Scientist: Let's start with the two chains. The target is a BirA-family biotin operon repressor/biotin–[acetyl-CoA-carboxylase] ligase from Thermosipho, possibly only one domain of it.
Target sequence: MLEKSKLICFDKINSTNTYVKENYKNLDNGTIVLAKVQTQGRGRLGRVWISQEGGLWFSILFKKNLKYPNFYTKLSAITLLSILKNLKISAKIKWPNDIFFKGKKLSGILTEIISKNGKVQAIVVGIGLNVNNETPPEGTSVSKVTGKKFEINLILEIFINKFNIYYKFFRLFPFLLTIAWKKNLIFKRNDTINGYKIKKITSEYLIVQKNDFKKKISSIHELEGG
The binder is an 87-residue minibinder, and this is the first template.
Starting binder sequence: MEEDEKLVDRLMKLVEELRREADGPNENEFDVEEMRKFFEELLAEGKYDELLEILLELESLGDVFEFSEDQYRRLKEAIEEIKRRRR

Structure prediction before any mutation:
């Protein structure tokens, strides 16, 4: 699925997701774009992803099997969790796709769909993992948690190998991917967030209820004071 | 065979435990019963190498699924039974 030979590297770029979106017609399925620094790293909903040197910042292009984009998002999250657990970091998922450890963000996953005339052309999965880099106060890094520095290219190589193995397995049993993903969520069905009880969890939305009022949300921010 | 059915039952009990621990199904997901049929077909066709590969991959994901020691043990027992049949 993913191949190290399809790796494109930049010292500095605006965003690996942006590069893939602008160039996908000339890129193969499974191409990886890696950057040492992103000057305009993006998170979900217009948020900024700070991408200083020392972290793992990459994007993956998918041009095949495009019916369920959230499969690739969940698979990426599970692959990251497996890597982190091997490093003795028992991280969890803050719905939908943020990787947290002890209340601080280690990683974010941004999946973007490229469409033309209403038809999905490609899926881009952007992954940011704080490794050796400086982080804002609400974040942490693999090096802060472990007290060790790590080789970025080695972590990427491990990600590629694990992702490919898990891709093969979870394509056979996609509900097991969903089970693994749900098992690792910080918030579970029947938990309460700001007075709202979670009734249903999917990769794309939550159904929450307060008294007799049900609400479909696509971001946890919809439940906060605003 | 009855031995095949018992093995499939043990595997599906593990899968249902994982499903219950994750609090049920999601939309657009492969049905648990389809997985049962898949295991039954592999055993009926004598495709033990394929089943073994699948079970070994499931075992390797045990940290992600947060398997209990009992779940690891039961999966390992199923793996060893398939290894004995593979010849």
């Amino acid at each position: 699925m993913l191949e190290k030979s399809k790796l494109i590297c930049f010292d500095k770029i605006n965003s690996t997701n942006t590069y893939v979106k602008e160039n996908y017609k000339n890129l193969d399925n499974g191409t990886i774009v890696l950057a040492k620094v992103q000057t305009q790293g993006r998170g979900r909903l217009g948020r900024v992803w700070i991408s200083q040197e020392g972290g793992l910042w990459f994007s993956i292009l998918f041009k095949k099997n495009l019916k369920y984009p959230n499969f690739y998002t969940k698979l990426s999250a599970i692959t990251l969790l497996s890597i982190l657990k091997n490093l003795k970091i028992s991280a969890k998922i803050k719905w939908p796709n943020d990787i947290f450890f002890k209340g601080k963000k280690l990683s974010g996953i941004l999946t973007e769909i490229i469409s033309k005339n209403g038809k999905v052309q490609a899926i881009v999965v952007g992954i940011g993992l704080n490794v050796n880099n400086e982080t804002p106060p609400e974040g942490t890094s693999v090096s802060k948690v472990t007290g060790k520095k790590f080789e970025i290219n080695l972590i990427l190589e491990i990600f590629i190998n694990k992702f490919n193995i898990y891709y093969k397995f979870f394509r056979l049993f996609p509900f097991l991917l969903t089970i693994a993903w749900k098992k690792n969520l910080i918030f579970k069905r029947n938990d309460t967030i700001n007075g709202y009880k979670i009734k249903k969890i999917t990769s794309e939305y939550l159904i929450v209820q307060k008294n007799d009022f049900k609400k479909k949300i696509s971001s946890i921010h919809e439940l906060e004071g605003g | 065979m009855e031995e095949d059915e018992k093995l499939v039952d043990r595997l599906m009990k593990l899968v249902e435990e994982l499903r219950r621990e994750a609090d049920g199904p999601n939309e657009n997901e492969f049905d648990v019963e389809e997985m049962r049929k898949f295991f039954e077909e592999l055993l009926a066709e004598g495709k033990y190498d394929e089943l073994l590969e699948i079970l070994l991959e499931l075992e390797s994901l045990g940290d992600v699924f947060e398997f209990s020691e009992d779940q690891y043990r039961r999966l390992k027992e199923a793996i060893e039974e398939i290894k004995r049949r593979r010849r």
Where on the target does it sit?

Colleague: Mostly on a greasy, lysine-rich stretch running from the target's I165 to N184, with I78, S82, K85 and K92 at one edge and R189 at another. Three binder helices cover it. Helix 1 places V15, R19 and A22 near the target's F175 and I179, and E21 pairs with K183. Helix 2 brings F30, V32, M35 and F38 to F173, F175 and L176. Helix 3 lays I54, E57, L58, L61, V64 and F65 along Y166, F169, F170, L172 and L176, and E66, just after it, pairs with K85 and K92. Every structure and every verdict on binding here is computed, read from predicted complexes and how well their interfaces rate; nothing is measured.

Scientist: Take the F38→I/L58→E mutant first. Both binder residues face target phenylalanines. Tighter or looser binding?

Colleague: Looser, by a wide margin, in the predictions. In the template, F38 rests on the target's F173 and L58 on F169. The mutant gets no reliable placement, so its new contacts can't be read. A likely reason is that glutamate puts a charge where L58 met an aromatic ring, though the two substitutions aren't separated. The template is unchanged.

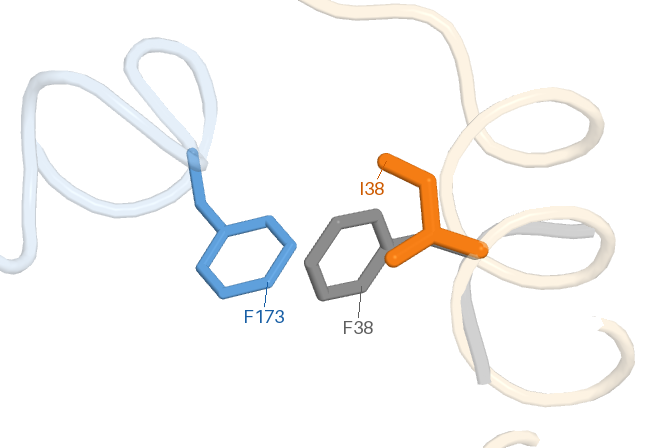
F38→I beside the target's F173, with the mutant laid onto the earlier pose; old side chain gray, new one orange, target residues blue. These views use one predicted model apiece and draw its polar contacts as dashes; the text follows the consensus of the predictions, so the two can differ.

Scientist: Next, E21→K/N26→Q. E21 is on helix 1, N26 in the loop after it. What does the pair do to the strength of the complex?

Colleague: It is predicted to weaken it severely. E21 forms a salt bridge with the target's K183, while N26 has no steady contact. The model can't place this mutant with confidence either. Lysine at 21 would set positive against positive, which probably matters, but N26→Q changes at the same time. The template stays.

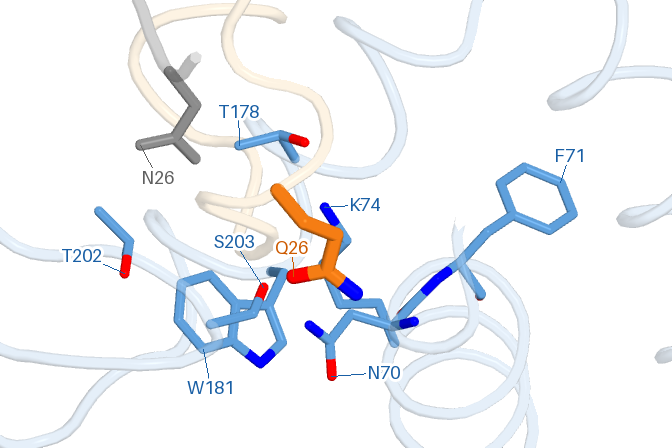
N26→Q, with the mutant laid onto the earlier pose, near target residues including N70, F71, K74 and W181.

Scientist: Now F39→A/F65→L. F39 is on helix 2, at the margin near the target's F173; F65 is at the end of helix 3. Should this mutant be considered a downgrade from the template?

Colleague: Yes, a plain downgrade, as predicted. F65 starts out against the target's F170, L176, I179 and A180. Leucine keeps I179 and A180 but loses F170 and L176, although its backbone gains a hydrogen bond to K183. A39 loses the slight touch on F173, and R19 lets go of I179. The smaller, non-aromatic side chain at 65 probably covers less of the greasy surface. The template holds.

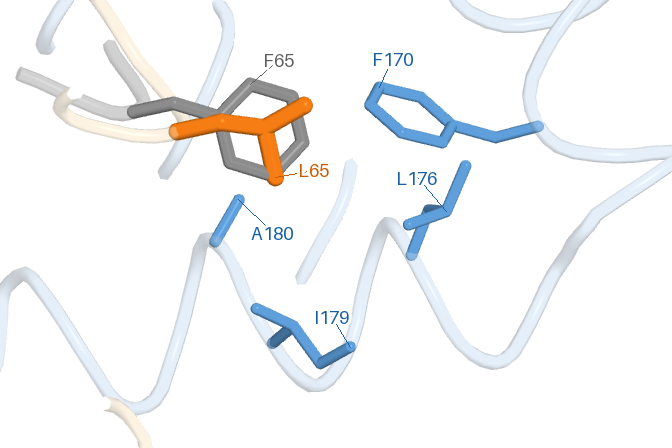
F65→L beside the target's F170, L176, I179 and A180.

Scientist: Then D23→T/E27→R. D23 is in the loop after helix 1, E27 nearby on helix 2. If these were the only differences from the template, would binding remain the same?

Colleague: No, it would decrease sharply, according to the predictions. D23 has a salt bridge with the target's R189, and T23 has no steady contact at all. E27 touches nothing steadily before or after. Losing the charge pair at 23 may contribute, but arginine at 27 also adds positive charge to a binder facing many lysines. The template isn't replaced.

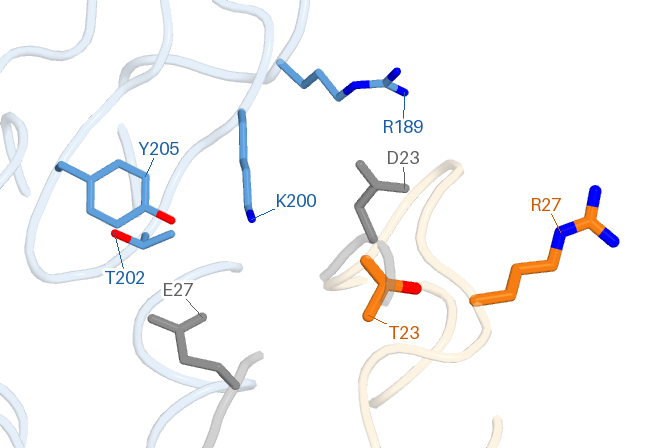
D23→T and E27→R near the target's R189, K200, T202 and Y205.

Scientist: D31→E/E57→W next. D31, on helix 2, only brushes the target's F175; E57, on helix 3, lies against F169. Does this mutant hold the target more firmly than the template does?

Colleague: Yes, more firmly, by the model's estimate; the gain is clear. W57 keeps F169 and adds the target's I165 and K168. E31 now rests properly on F175. Elsewhere, E27 picks up a salt bridge with K182, while E53 loses its bridge to K168 and I54 trades F173 for F169. The broad aromatic side chain at 57 plausibly suits this greasy patch, but the pair is tested together. Both substitutions are carried forward into the new template.

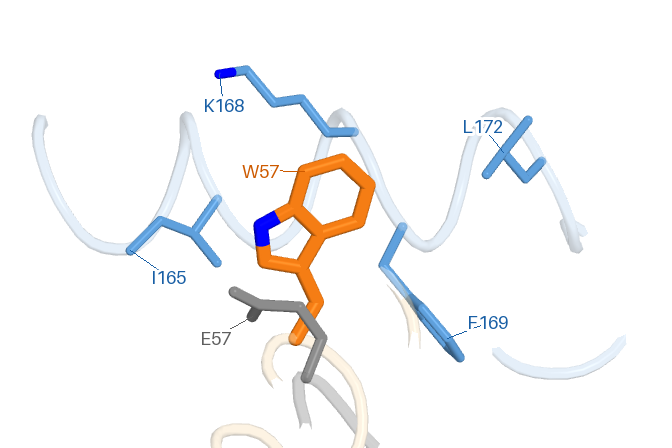
E57→W beside the target's I165, K168, F169 and L172.

Scientist: On that template, consider L18→F/M35→I. L18 is at the edge of helix 1 by the target's I179; M35 sits centrally on helix 2. Tighter or looser?

Colleague: Much looser, as predicted. M35 reaches the target's F173, F175 and L176 together, whereas L18 barely meets I179. The mutant has no dependable pose, so the replacement contacts are unknown. Isoleucine is shorter than methionine and may not span the same three residues, but L18→F could share the blame. The template is kept.

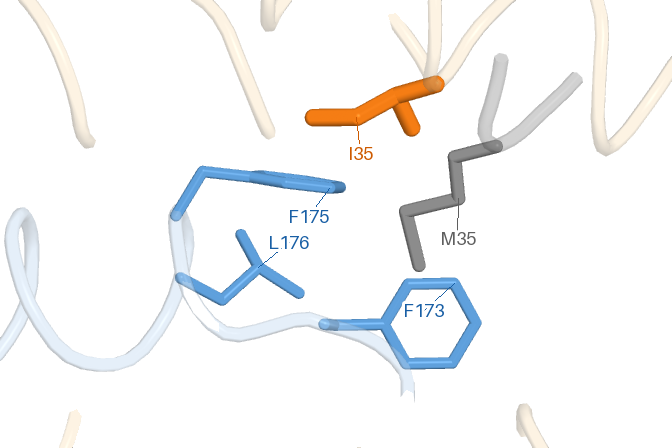
M35→I beside the target's F173, F175 and L176, with the mutant's side chain in orange.

Scientist: F39→V/L58→Y revisits two positions. What does it do to the strength of the complex?

Colleague: Nothing notable, in the predictions. Y58 stays on the target's F169, as L58 does. V39 gives up the faint touch on F173, and F65 loses its backbone hydrogen bond to K183. Tyrosine is largely aromatic, which probably lets it sit against F169 where a charged side chain would not. With no gain, the template remains.

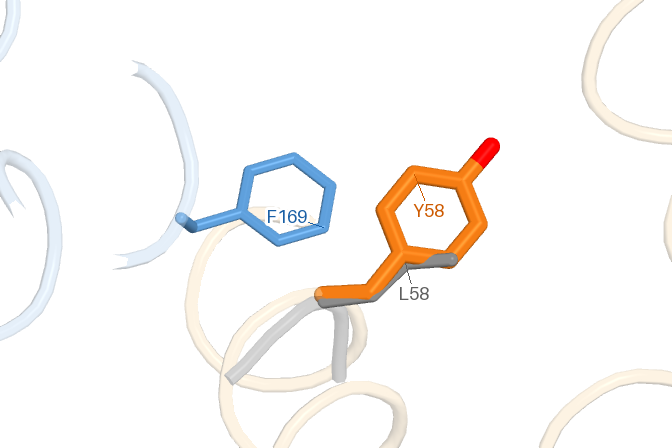
L58→Y beside the target's F169.

Scientist: What about I54→P/E66→I? I54 is within helix 3, and E66 is in the loop after it. Is this mutant a downgrade from the template?

Colleague: Yes, and a large one by prediction. P54 keeps the target's F169 but loses L172. I66 still lies against K183 but can't make E66's salt bridges with K85 and K92. The whole pose shifts, and E27 drops its bridge to K182. Proline tends to disrupt helices and isoleucine has no charge, so either could be responsible. The template stands.

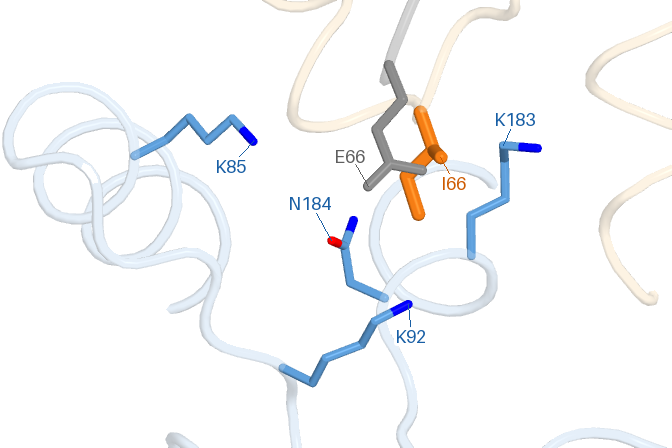
E66→I beside the target's K85, K92, K183 and N184.

Scientist: L18→F/L58→W puts larger rings at two leucine positions. If that were all that differed from the template, would binding stay the same?

Colleague: No, it is expected to decrease, though not drastically. Both direct contacts survive: F18 still grazes the target's I179, and W58 still covers F169. What goes is E27's salt bridge with K182 and F65's backbone hydrogen bond to K183. The extra bulk may disturb those neighbors, but the contacts don't show which ring is at fault. The template doesn't change.

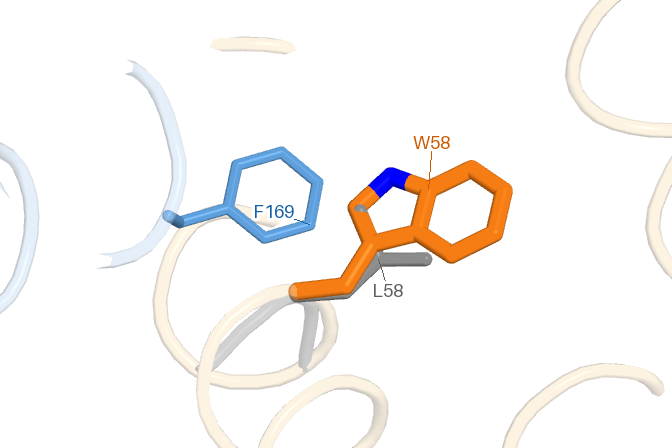
L58→W beside the target's F169.

Scientist: N28→R/V32→E: both residues are on helix 2 and both touch the target's F175. Is the target bound more firmly than in the template?

Colleague: No, far less firmly, the model suggests. N28 and V32 both lie on F175, and with these substitutions there is no trustworthy pose from which to read new contacts. Putting two charged side chains against one phenylalanine is a poor match in polarity, which is the likely problem, though the two can't be told apart. The template survives.

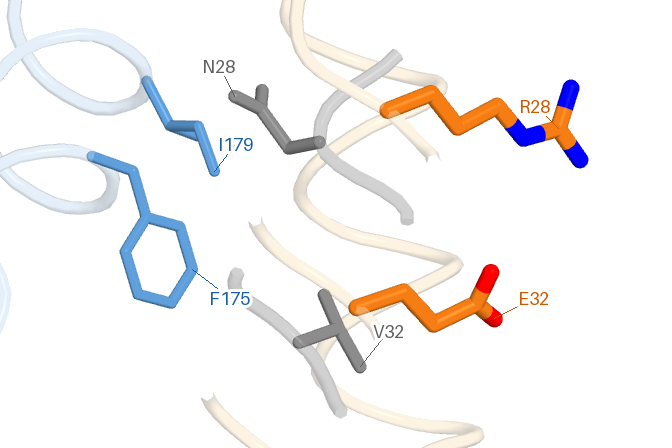
N28→R and V32→E near the target's F175 and I179.

Scientist: L18→D/E66→R, then: charge at the helix 1 edge, and reversed charge after helix 3. Tighter or looser?

Colleague: Looser, and heavily so, in the predictions. E66 pairs with the target's K85 and K92; R66 ends up near K92 with like charge, although it finds N184 with a hydrogen bond. D18 has no steady contact. The pose shifts, and helix 1 suffers: V15 leaves F175, R19 leaves I179 and E21 loses its bridge to K183. Repulsion at 66 is a reasonable inference, but D18 may also loosen helix 1. The template is retained.

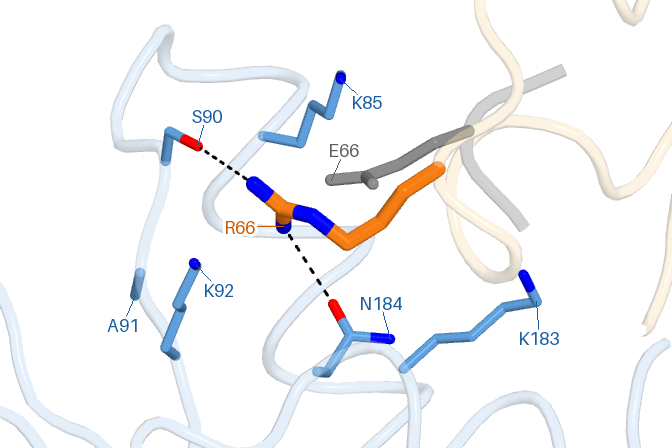
E66→R near the target's K85, K92, K183 and N184.

Scientist: R19→Y/N28→R has one substitution on helix 1 and one on helix 2. What does it do to the strength of the complex?

Colleague: It weakens it greatly, by prediction. Y19 still rests on the target's I179, just as R19 does. R28 is the visible change: it only grazes F175 and T178 where N28 sat firmly on F175. E27 also loses its salt bridge with K182. The added positive charge at 28 may be unwelcome beside this lysine-rich surface, but Y19 isn't cleared. The template goes on as before.

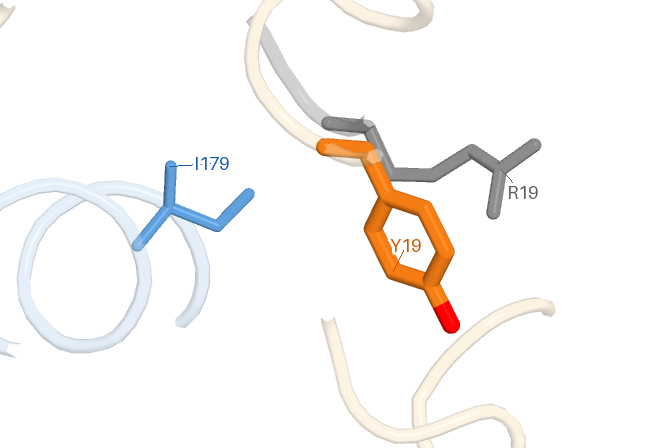
R19→Y beside the target's I179.

Scientist: Consider F39→L/L61→W. L61 is in the middle of helix 3's contact face. Is the mutant a downgrade from the template?

Colleague: Yes, a severe one, as modelled. L61 touches the target's Y166, F169 and F170; W61 keeps Y166 and F170, swaps F169 for I78, and the pose moves. W57 loses I165 while gaining F170, I54 loses L172 and R19 loses I179. L39 loses only a faint touch on F173. Tryptophan is probably too bulky for a spot that leucine fills. The template is not updated.

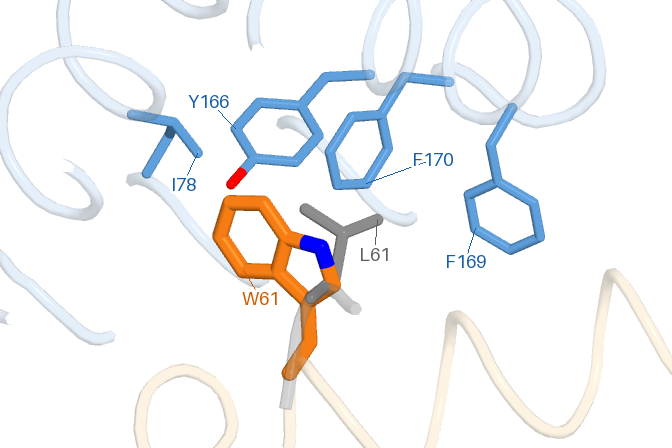
L61→W beside the target's I78, Y166, F169 and F170.

Scientist: And E27→K/F38→Y? E27 bridges to the target's K182, and F38 lies on L172 and F173. If only these differed, would binding remain the same?

Colleague: No, it would decrease by a large amount, the predictions say. K27 has no steady contact, and like charge facing K182 offers a simple explanation. Y38 reaches K168, F169 and L172 but not F173, in a different overall pose, so its separate effect is unclear. The template stays put.

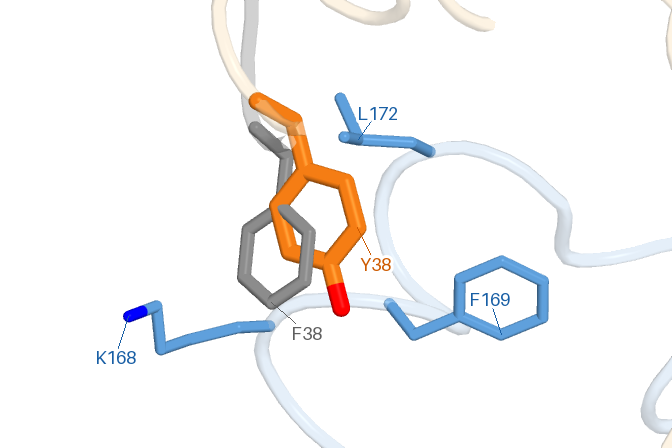
F38→Y beside the target's K168, F169 and L172, with the old binder laid onto the new pose.

Scientist: R19→A/D23→G trims two side chains around the end of helix 1. In the template, R19 lies on the target's I179 and D23 only grazes R189. Does the mutant hold the target more firmly?

Colleague: Yes, more firmly, in the predictions, by a clear step. The contacts don't explain it: A19 merely skims I179, and G23 grazes R189 much as D23 does. Removing a positive charge near the target's lysines may help, but that is only an inference, and the pair isn't separated. Both substitutions join the template.

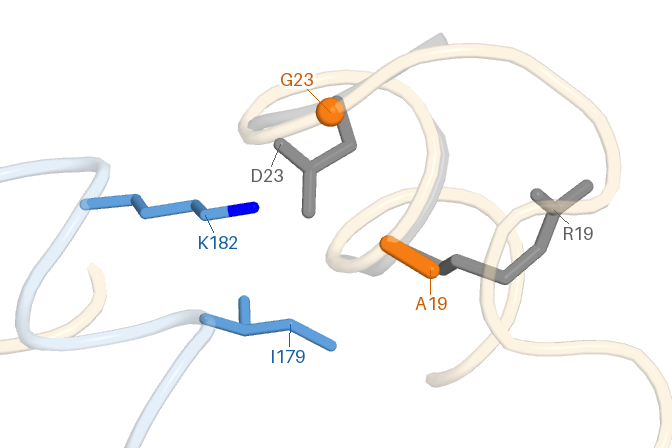
R19→A and D23→G near the target's I179 and K182.

Scientist: On this template, L58→F/E66→D. L58 covers the target's F169, and E66 now bridges to K92 alone. Tighter or looser?

Colleague: Neither, really, as predicted. F58 stays on F169. D66 loses the bridge to K92 and only skims K183, perhaps because its side chain is shorter. F39 gains contact with F173, which may offset that. The template is left alone.

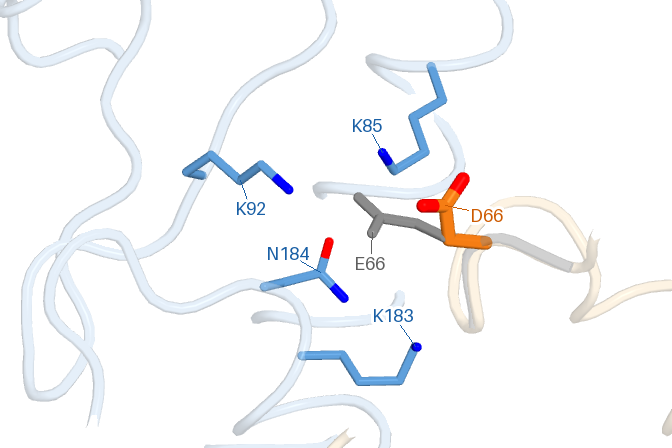
E66→D near the target's K85, K92, K183 and N184.

Scientist: So which design comes out best overall?

Colleague: The template carrying D31→E, E57→W, R19→A and D23→G. It is predicted to bind far more strongly than the starting design, with a confident interface; whether it really binds is unknown.
Best binder sequence: MEEDEKLVDRLMKLVEELAREAGGPNENEFEVEEMRKFFEELLAEGKYDELLEILLWLESLGDVFEFSEDQYRRLKEAIEEIKRRRR

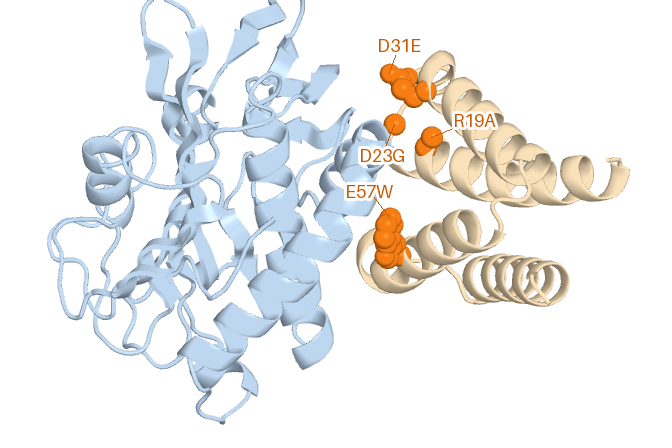
The whole final complex, target pale blue and binder pale orange, with the side chains that differ from the start as orange spheres.

Scientist: What does this target want from a binder?

Colleague: The predictions favor a greasy core with acidic residues around it. M35, F38, I54, L61 and F65 cover the target's phenylalanines and leucines, and every substitution tried there comes with a loss, always alongside a second change. Position 57 seems to welcome a broad aromatic, though W57 arrives with E31. Position 58 needs something greasy: leucine, tyrosine and phenylalanine rate alike, tryptophan comes with a loss, and glutamate with a large one.

Around that core, acids suit the lysines: E21 for K183, E27 for K182, E66 for K92. Positive replacements at all three accompany large losses. At 66, aspartate holds level, so the bridge itself may not be essential. Avoid arginine at 28, which fares badly in both pairings. Position 19 does well as alanine, alongside G23, and position 23 shows that losing a contact with R189 need not cost binding. Since every mutant changes two residues, these are leanings, not proofs.